# Design review: a nanobody against thiosulfate sulfurtransferase GlpE

The target was thiosulfate sulfurtransferase GlpE from the Bacteroidota/Chlorobiota group.

Target sequence: MKKSPVHCRNFITVFKRKRIYTSFMILNSLYLIFIFSGCDYFFPPLSGENLPVEEASNFILKNRDNKDVVLLDIRTKREFDSVKIEGSVNLDFTMPDFPEMVSKLDKEKRYIIIDQNGIKGAMAAELLKEERFTKVHFISGGIESWIKNNLPVQK

Starting nanobody, numbered sequentially along the chain: QVQLVEYGGGSVQAGGYLRLSCVASGSTISDYLLGWYRQAPGKERELVASIILGGYLIYADSVKGRFTISRDNAKNTVYLQMNSLKPEDTAVYYCAAADVYDSSLDYWGQGTQVTVSS

Computed backbone of the complex, before any changes:
């Protein structure tokens, strides 16, 4: 299954529609079983805030066309321009305007933070959580781990 | 080149306190983003507390109100005061220093064990 994680709550709500529920009891039974037992098995949630690099790469590949997933590279512009993960955008964590730029981000999206080695990534992830972002992750070991695992980069 | 050495780890009963110190050499800590991290057996290393640009302090939710990060630039030292300790605070605690402008200049200490018994 190559699809993005699916929110199970909507399927549960759909199953409880009165007209469909009463009219299709065999179909509703199969649909209900699928809703209650299936969503997390098909599309498991990410393991946590600190993503192992292989989990991060698999998720990024599956979501490369998903506008609700943002690859946020918090390294300096110079570091970003020299090597980056394809599709990432740069927001330098050390610049004075970082808090202002964070305030303009869509907090409902999922952010995968990319730093050099995971140190600043953990700091940035916690800062975004304090700013009410709810889907925040960073790549364990940063772009160094990405490169060490022979994952693709863009120069 | 910066070297970081942690002190002050040990064993305490739940509800107790410890103060960790991280002494830096080779450069001044005023040029770095500073953090305390911890790693419990079988878990990923996690941020506990940090001092970032402008002296802004960040704490993990699990330690807010109990732990305090601070620094003494004259002693080139970062502290973590840990109060109201819980068994779930048991971990190896690491000091880290991240260069503000050059990510290749990031450093870790060797770690110090903190054990909180119930």
């Amino acid at each position: 299954m190559k699809k993005s994680p699916v929110h199970c709550r909507n399927f549960i709500t759909v199953f409880k529609r009165k007209r469909i529920y009463t009219s299709f009891m065999i179909l509703n039974s199969l649909y209900l079983i699928f809703i209650f037992s299936g969503c997390d098995y098909f599309f498991p949630p990410l393991s946590g805030e600190n993503l192992p690099v292989e989990e991060a790469s698999n998720f990024i590949l599956k979501n490369r066309d998903n506008k609700d997933v943002v690859l946020l590279d918090i390294r300096t512009k110079r570091e970003f321009d020299s090597v980056k993960i394809e599709g990432s955008v740069n927001l330098d964590f050390t610049m004075p305007d970082f808090p202002e730029m964070v305030s303009k981000l869509d907090k409902e999206k999922r952010y995968i933070i990319i730093d050099q080695n995971g140190i600043k990534g953990a700091m940035a992830a916690e800062l975004l959580k304090e700013e009410r972002f709810t889907k925040v992750h960073f790549i364990s070991g940063g772009i160094e781990s990405w490169i060490k695992n022979n994952l693709p980069v863009q120069k | 080149q910066v070297q970081l050495v942690e002190y002050g780890g040990g064993s305490v009963q739940a509800g107790g306190y410890l103060r960790l110190s991280c002494v830096a050499s080779g450069s001044t800590i005023s040029d770095y983003l500073l953090g305390w991290y911890r790693q419990a057996p079988g878990k990923e290393r996690e941020l506990v507390a940090s001092i970032i640009l402008g002296g802004y302090l960040i704490y993990a939710d699990s330690v807010k109100g109990r732990f305090t990060i601070s620094r003494d630039n004259a002693k080139n030292t970062v502290y973590l005061q840990m109060n109201s300790l819980k068994p779930e605070d048991t971990a190896v605690y690491y000091c880290a220093a991240a260069d503000v402008y050059d990510s290749s200049l990031d450093y870790w200490g060797q770690g110090t064990q903190v054990t909180v018994s119930s």

All structures and outcomes here were computed, so a prediction rather than an experiment decided how each change fared.

## Trial 1: Y56R

The binder's Y56, in CDR2, lay against target L127 and hydrogen-bonded to E130. In terms of predicted binding, Y56R was an improvement over the starting design and became the baseline. Arginine kept the L127 contact and formed salt bridges with target E130 and E131, while binder I52 also reached L127. A positive charge probably suited this acidic stretch of helix better than a neutral hydroxyl.

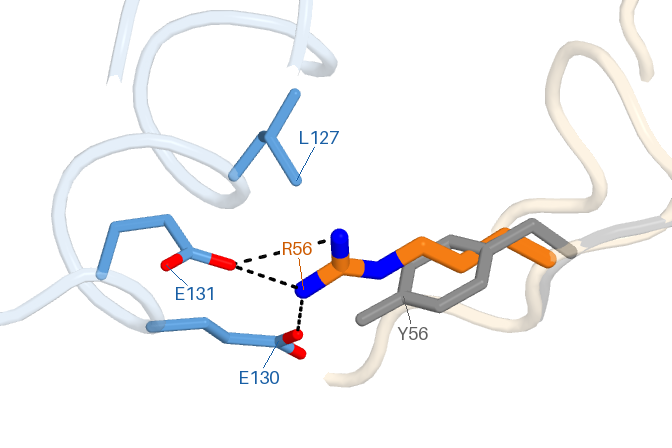
Y56R, with the old side chain in gray, the new one in orange, and target L127, E130 and E131 in blue. Each close-up shows one of several predicted models, with close polar atoms joined by dashes; the text counts only contacts that most of the models share.

## Trial 2: T28S

T28, in the binder's CDR1, had no steady contact with the target. T28S did not appreciably move predicted binding and was not kept. Serine made no steady contact either, which probably explained the tolerance, although binder V100 gained a backbone hydrogen bond to target K120.

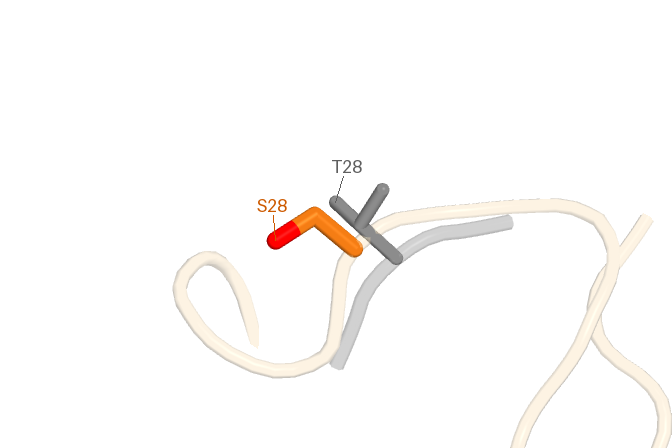
T28S, with no target residue near enough to draw.

## Trial 3: L33I + S103D

In CDR1, L33 touched target F93, K120 and M123. In CDR3, S103 hydrogen-bonded to target E79 and K120 and rested against Q116. Computationally, the binder carrying L33I + S103D bound less favorably than the baseline, and the pair was dropped.

I33 exchanged target K120 for T94. D103 formed a salt bridge with target K120 but put a negative charge beside E79, and binder I52 lost target M123. Repulsion and altered packing were both plausible costs.

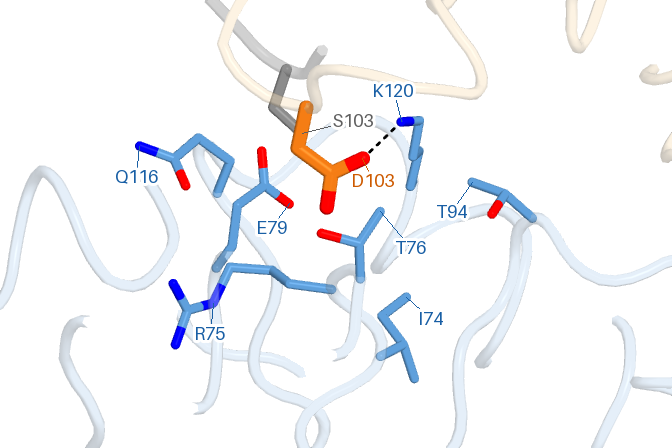
S103D among target residues including R75, E79, Q116 and K120.

## Trial 4: S103L

This change removed the hydroxyl of binder S103, a residue hydrogen-bonded to target E79 and K120. For the S103L variant, predicted affinity declined sharply, so serine stayed. The complex could not be modelled with confidence, leaving leucine's contacts unknown. A bulky nonpolar group may have been a poor match for these charged neighbors.

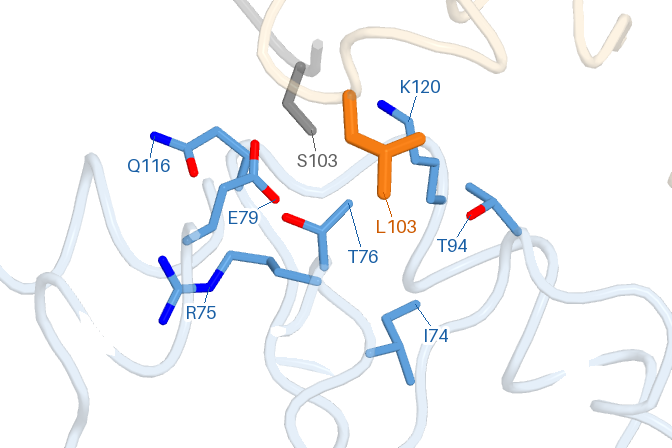
S103L with surrounding target residues, including E79, Q116 and K120.

## Trial 5: L53R + S103D

CDR2 residue L53 leaned on target T94, while binder S103 bonded to target E79 and K120. L53R + S103D was predicted to strongly disfavor complex formation and was discarded. R53 hydrogen-bonded to the backbone of target T94 and touched P96. D103 again paired with target K120 close to the like charge of E79, and framework Y37 lost its packing against target I119. Either change could have contributed to the loss.

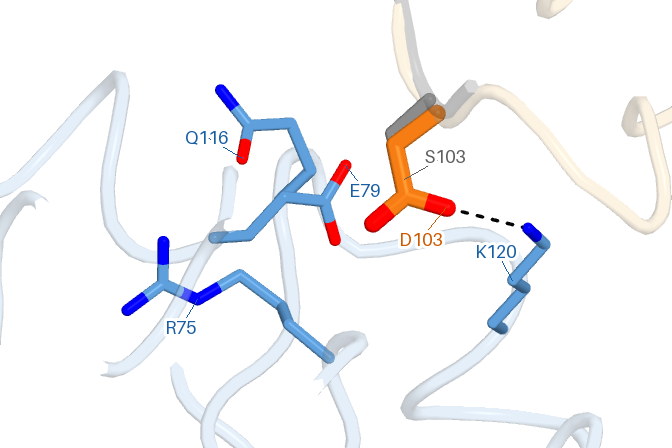
S103D beside target R75, E79, Q116 and K120.

## Trial 6: D99H

D99, in CDR3, met target K120 through a backbone hydrogen bond. The model estimated that D99H boosted binding, and the change joined Y56R in the baseline. Histidine made the same backbone bond, so the contacts did not explain the gain.

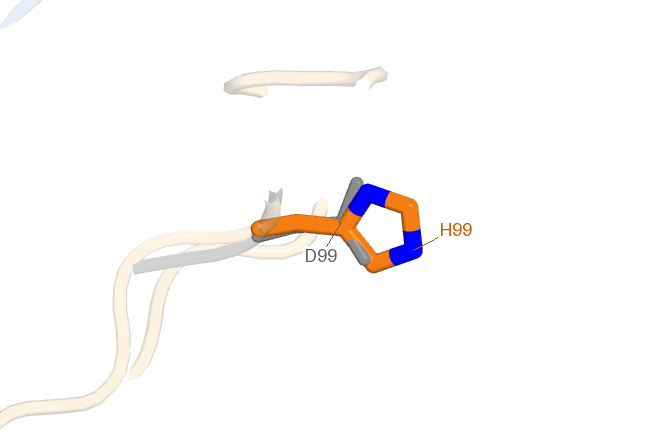
D99H, with no target residue close enough to be shown.

## Trial 7: S50V + I58R

In CDR2, S50 touched target M123, and I58 lay against target E126 and L127. In terms of predicted binding, S50V + I58R was a large step backward from the baseline, and neither change was kept.

V50 still met M123, but R58 contacted target E130 in place of the old partners. Despite some new contacts elsewhere, binder I52 lost target F93 and M123, and binder L33 lost target K120. Together the changes may have disturbed the central packing.

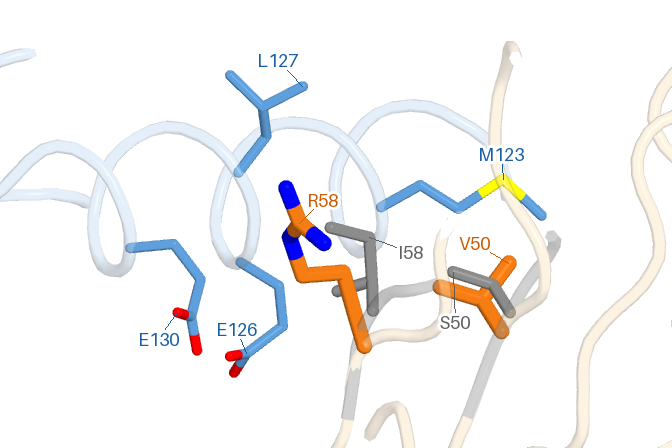
S50V + I58R with target M123, E126, L127 and E130.

## Trial 8: A98P

The small CDR3 residue A98 sat against target I119 and K120. A98P impaired predicted binding and was set aside. Proline retained both contacts and added target M123. Its ring may have crowded the site or constrained the loop's backbone, outweighing the extra contact.

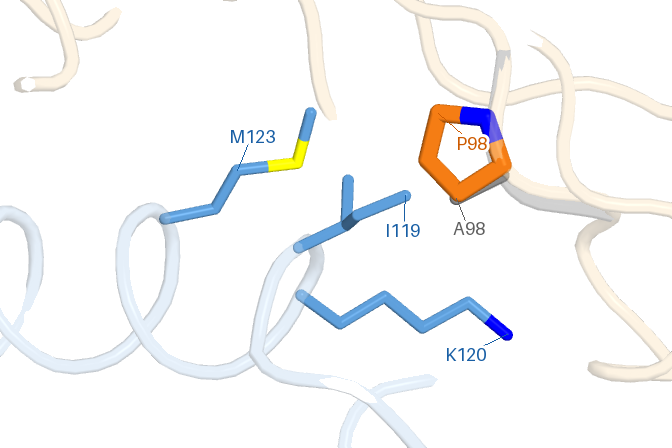
A98P next to target I119, K120 and M123.

## Trial 9: V100K

V100, in CDR3, rested on target T94. Computationally, the binder carrying V100K bound comparably to the baseline, which stayed as it was. K100 replaced that packing with a backbone hydrogen bond to T94, and binder L53 picked up target M95. These small exchanges may have cancelled out.

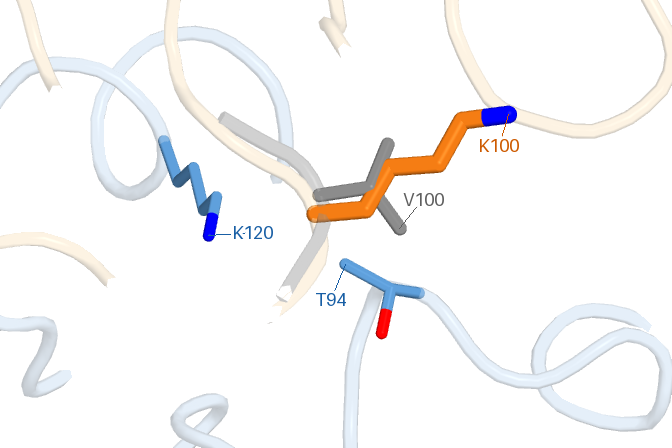
V100K with target T94 and K120.

## Trial 10: L33P

The binder's L33 reached from CDR1 to target F93, K120 and M123. For the L33P variant, modelled affinity fell steeply, and leucine was retained. Proline touched F93 and M123 but no longer K120, although binder S103 gained a hydrogen bond to that lysine. Proline's shorter reach and missing backbone NH may have compromised both packing and local structure.

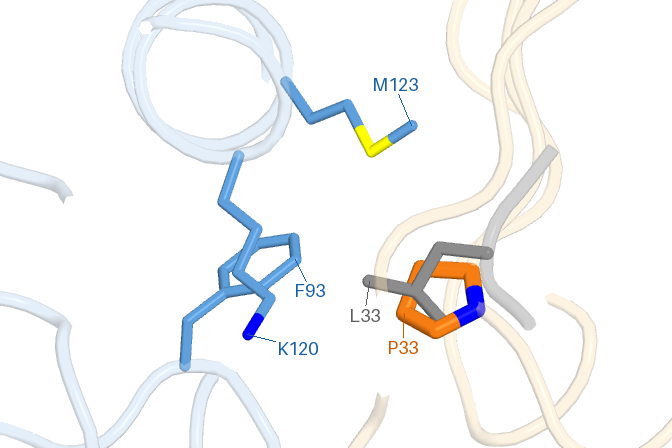
L33P alongside target F93, K120 and M123.

## Trial 11: I52L + H99D

I52, in CDR2, contacted target F93, M123 and L127, and the backbone of binder H99 bonded to target K120. I52L + H99D was predicted to disfavor complex formation and was not adopted. Both positions kept their partners, so the contacts offered no explanation. Undoing the favorable change of trial 6 could have been enough, which left the effect of I52L unresolved.

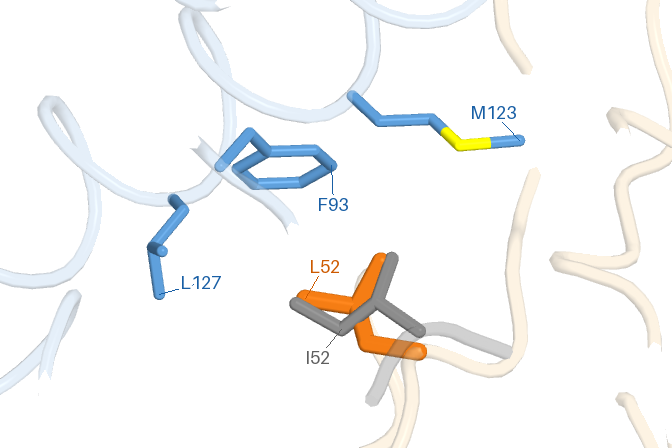
I52L with target F93, M123 and L127.

## Trial 12: L57I + Y59N

In CDR2, L57 only grazed target E130, and Y59 was in marginal contact with target E126 and E130. In terms of predicted binding, L57I + Y59N was neither a gain nor a loss, and the baseline stood. The replacements stayed just as peripheral, suggesting that these side chains contributed little to the interface.

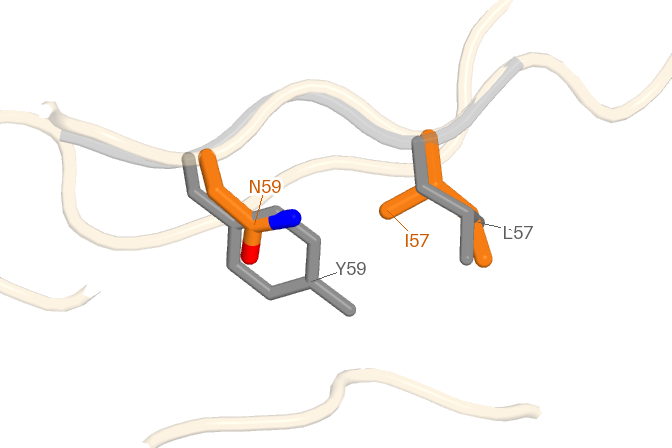
L57I + Y59N, with no target residue within drawing distance.

## Trial 13: V100P + S103D

Within CDR3, V100 touched target T94, while S103 hydrogen-bonded to target E79 and lay against Q116. V100P + S103D weakened modelled binding and was dropped. P100 gave up T94 and made a backbone hydrogen bond to target K120. D103 formed a salt bridge with K120 but lost the bonds to E79 and sat near its charge. That trade may have hurt, though proline's share could not be separated.

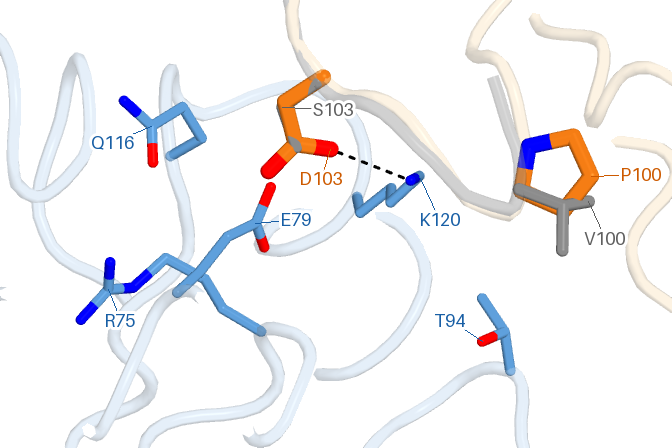
V100P + S103D with target R75, E79, T94, Q116 and K120.

## Trial 14: I58L + V100L

I58, in CDR2, contacted target E126 and L127, and V100, in CDR3, contacted target T94. Computationally, the binder carrying I58L + V100L bound more favorably than the baseline, and both changes were carried forward.

L58 kept both partners and extended to target E130. L100 held on to T94 and added a backbone hydrogen bond to it, while framework L47 lost target E126. The leucines may have fitted the surface more closely while preserving nonpolar contact, but neither was tested alone.

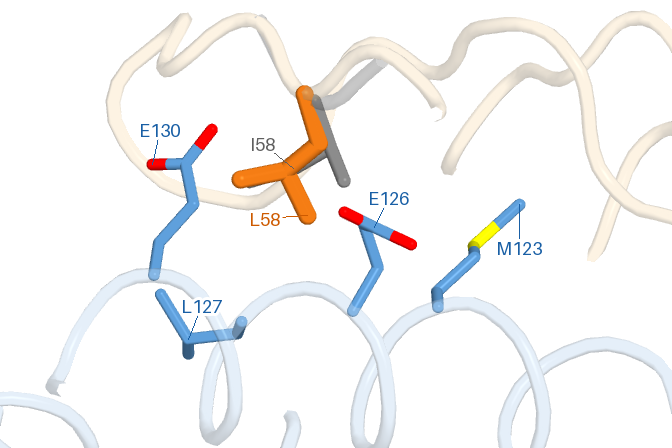
I58L beside target M123, E126, L127 and E130.

## Trial 15: I52V + D106Q

CDR2 residue I52 spanned target F93, M123 and L127, and CDR3 residue D106 hydrogen-bonded to target N117. For the I52V + D106Q variant, predicted affinity declined, so the baseline was unchanged. The shorter valine no longer reached L127, whereas Q106 kept the N117 bond and added contact with target I119. Thinner coverage of the hydrophobic patch was a plausible cause, though the glutamine could also have mattered.

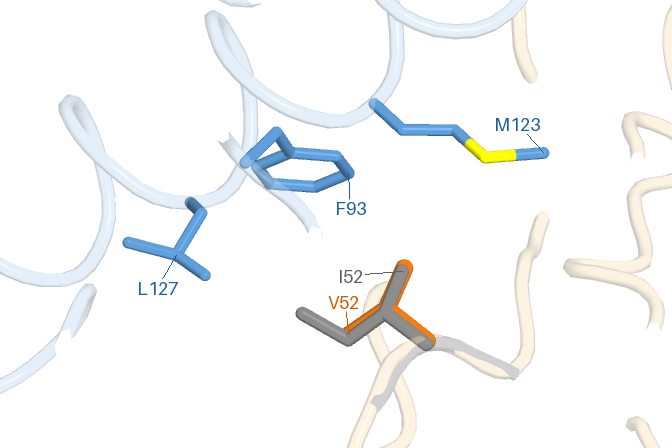
I52V with target F93, M123 and L127.

## Trial 16: A98F

The binder's A98 was tucked against target I119 and K120. A98F was predicted to strongly disfavor complex formation and was discarded. Phenylalanine added target M123, and several framework contacts appeared, but binder L33 lost target K120 and M123, and binder I52 lost target F93. The large ring probably displaced its neighbors from the target. Together with A98P, this suggested room for only a small side chain.

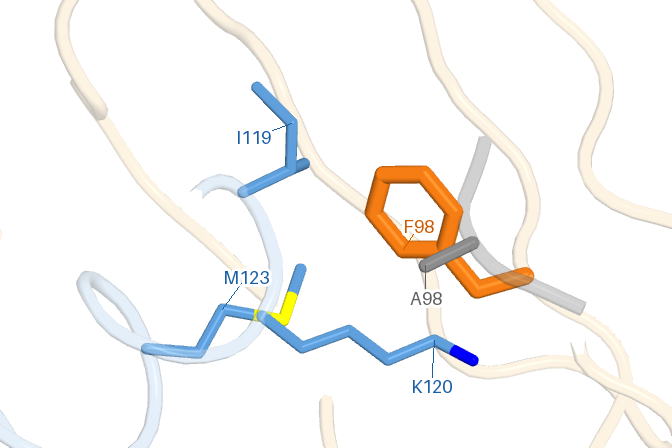
A98F next to target I119, K120 and M123.

## Trial 17: S103D

Binder S103 hydrogen-bonded to target E79 through both backbone and side chain, and touched Q116. The model estimated that S103D alone diminished binding, so serine remained.

Aspartate gained a salt bridge with target K120 but lost the hydrogen bonds to E79, and binder L100 lost its packing against target T94. The salt bridge apparently could not offset placing two carboxylates together. The same penalty probably contributed to the earlier pairs containing S103D.

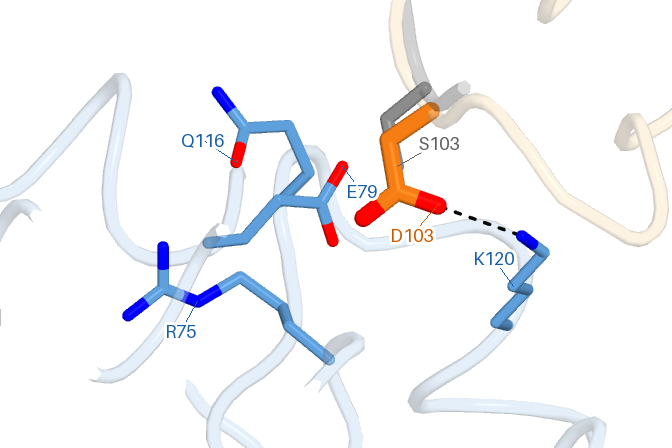
S103D with target R75, E79, Q116 and K120.

## Trial 18: L53G + S103D

In CDR2, L53 lay against target T94 and M95, while binder S103 bonded to target E79. In terms of predicted binding, L53G + S103D was a large step backward and was not kept. Glycine made no steady target contact, and D103 again sat between target E79 and K120. The loss exceeded that of S103D alone on the same baseline, suggesting that leucine supplied useful packing or that glycine loosened the loop.

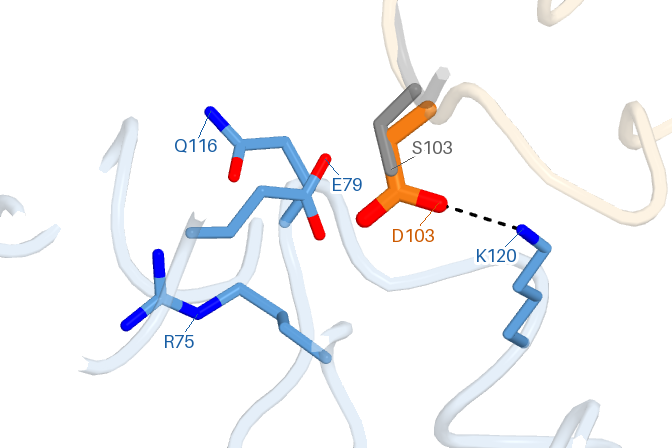
S103D near target R75, E79, Q116 and K120.

## The final design

The best design carried Y56R + I58L + D99H + V100L. It was predicted to bind far better than the starting nanobody, and its interface was modelled with confidence.

Final sequence: QVQLVEYGGGSVQAGGYLRLSCVASGSTISDYLLGWYRQAPGKERELVASIILGGRLLYADSVKGRFTISRDNAKNTVYLQMNSLKPEDTAVYYCAAAHLYDSSLDYWGQGTQVTVSS

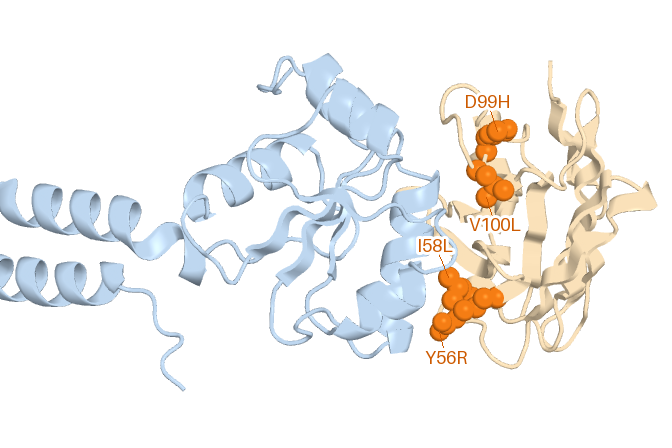
The whole final complex, with the target in pale blue, the binder in pale orange and the side chains that differ from the start as orange spheres.

## What the predictions favored

The predictions favored aliphatic side chains at binder positions 33, 52 and 58, covering the target's hydrophobic patch of F93, M123 and L127. Leucines at binder 53 and 100 met target T94, although the gain from L58 and L100 was seen only as a pair. Framework Y37 and W108 lay against target I119 but were never varied.

Among polar residues, the predictions favored arginine at binder 56, facing target E130 and E131, and a small, neutral hydrogen-bonding serine at binder 103, facing target E79. Histidine was preferred to aspartate at binder 99 for no evident structural reason. Binder positions 28, 57 and 59 tolerated the changes tried, and 100 accepted lysine.

The clearest binder changes to avoid were aspartate or leucine at 103, proline at 33, and proline or phenylalanine in place of the small A98. Shortening I52, replacing L53 and introducing S50V + I58R also looked unfavorable, but that evidence came only from paired changes.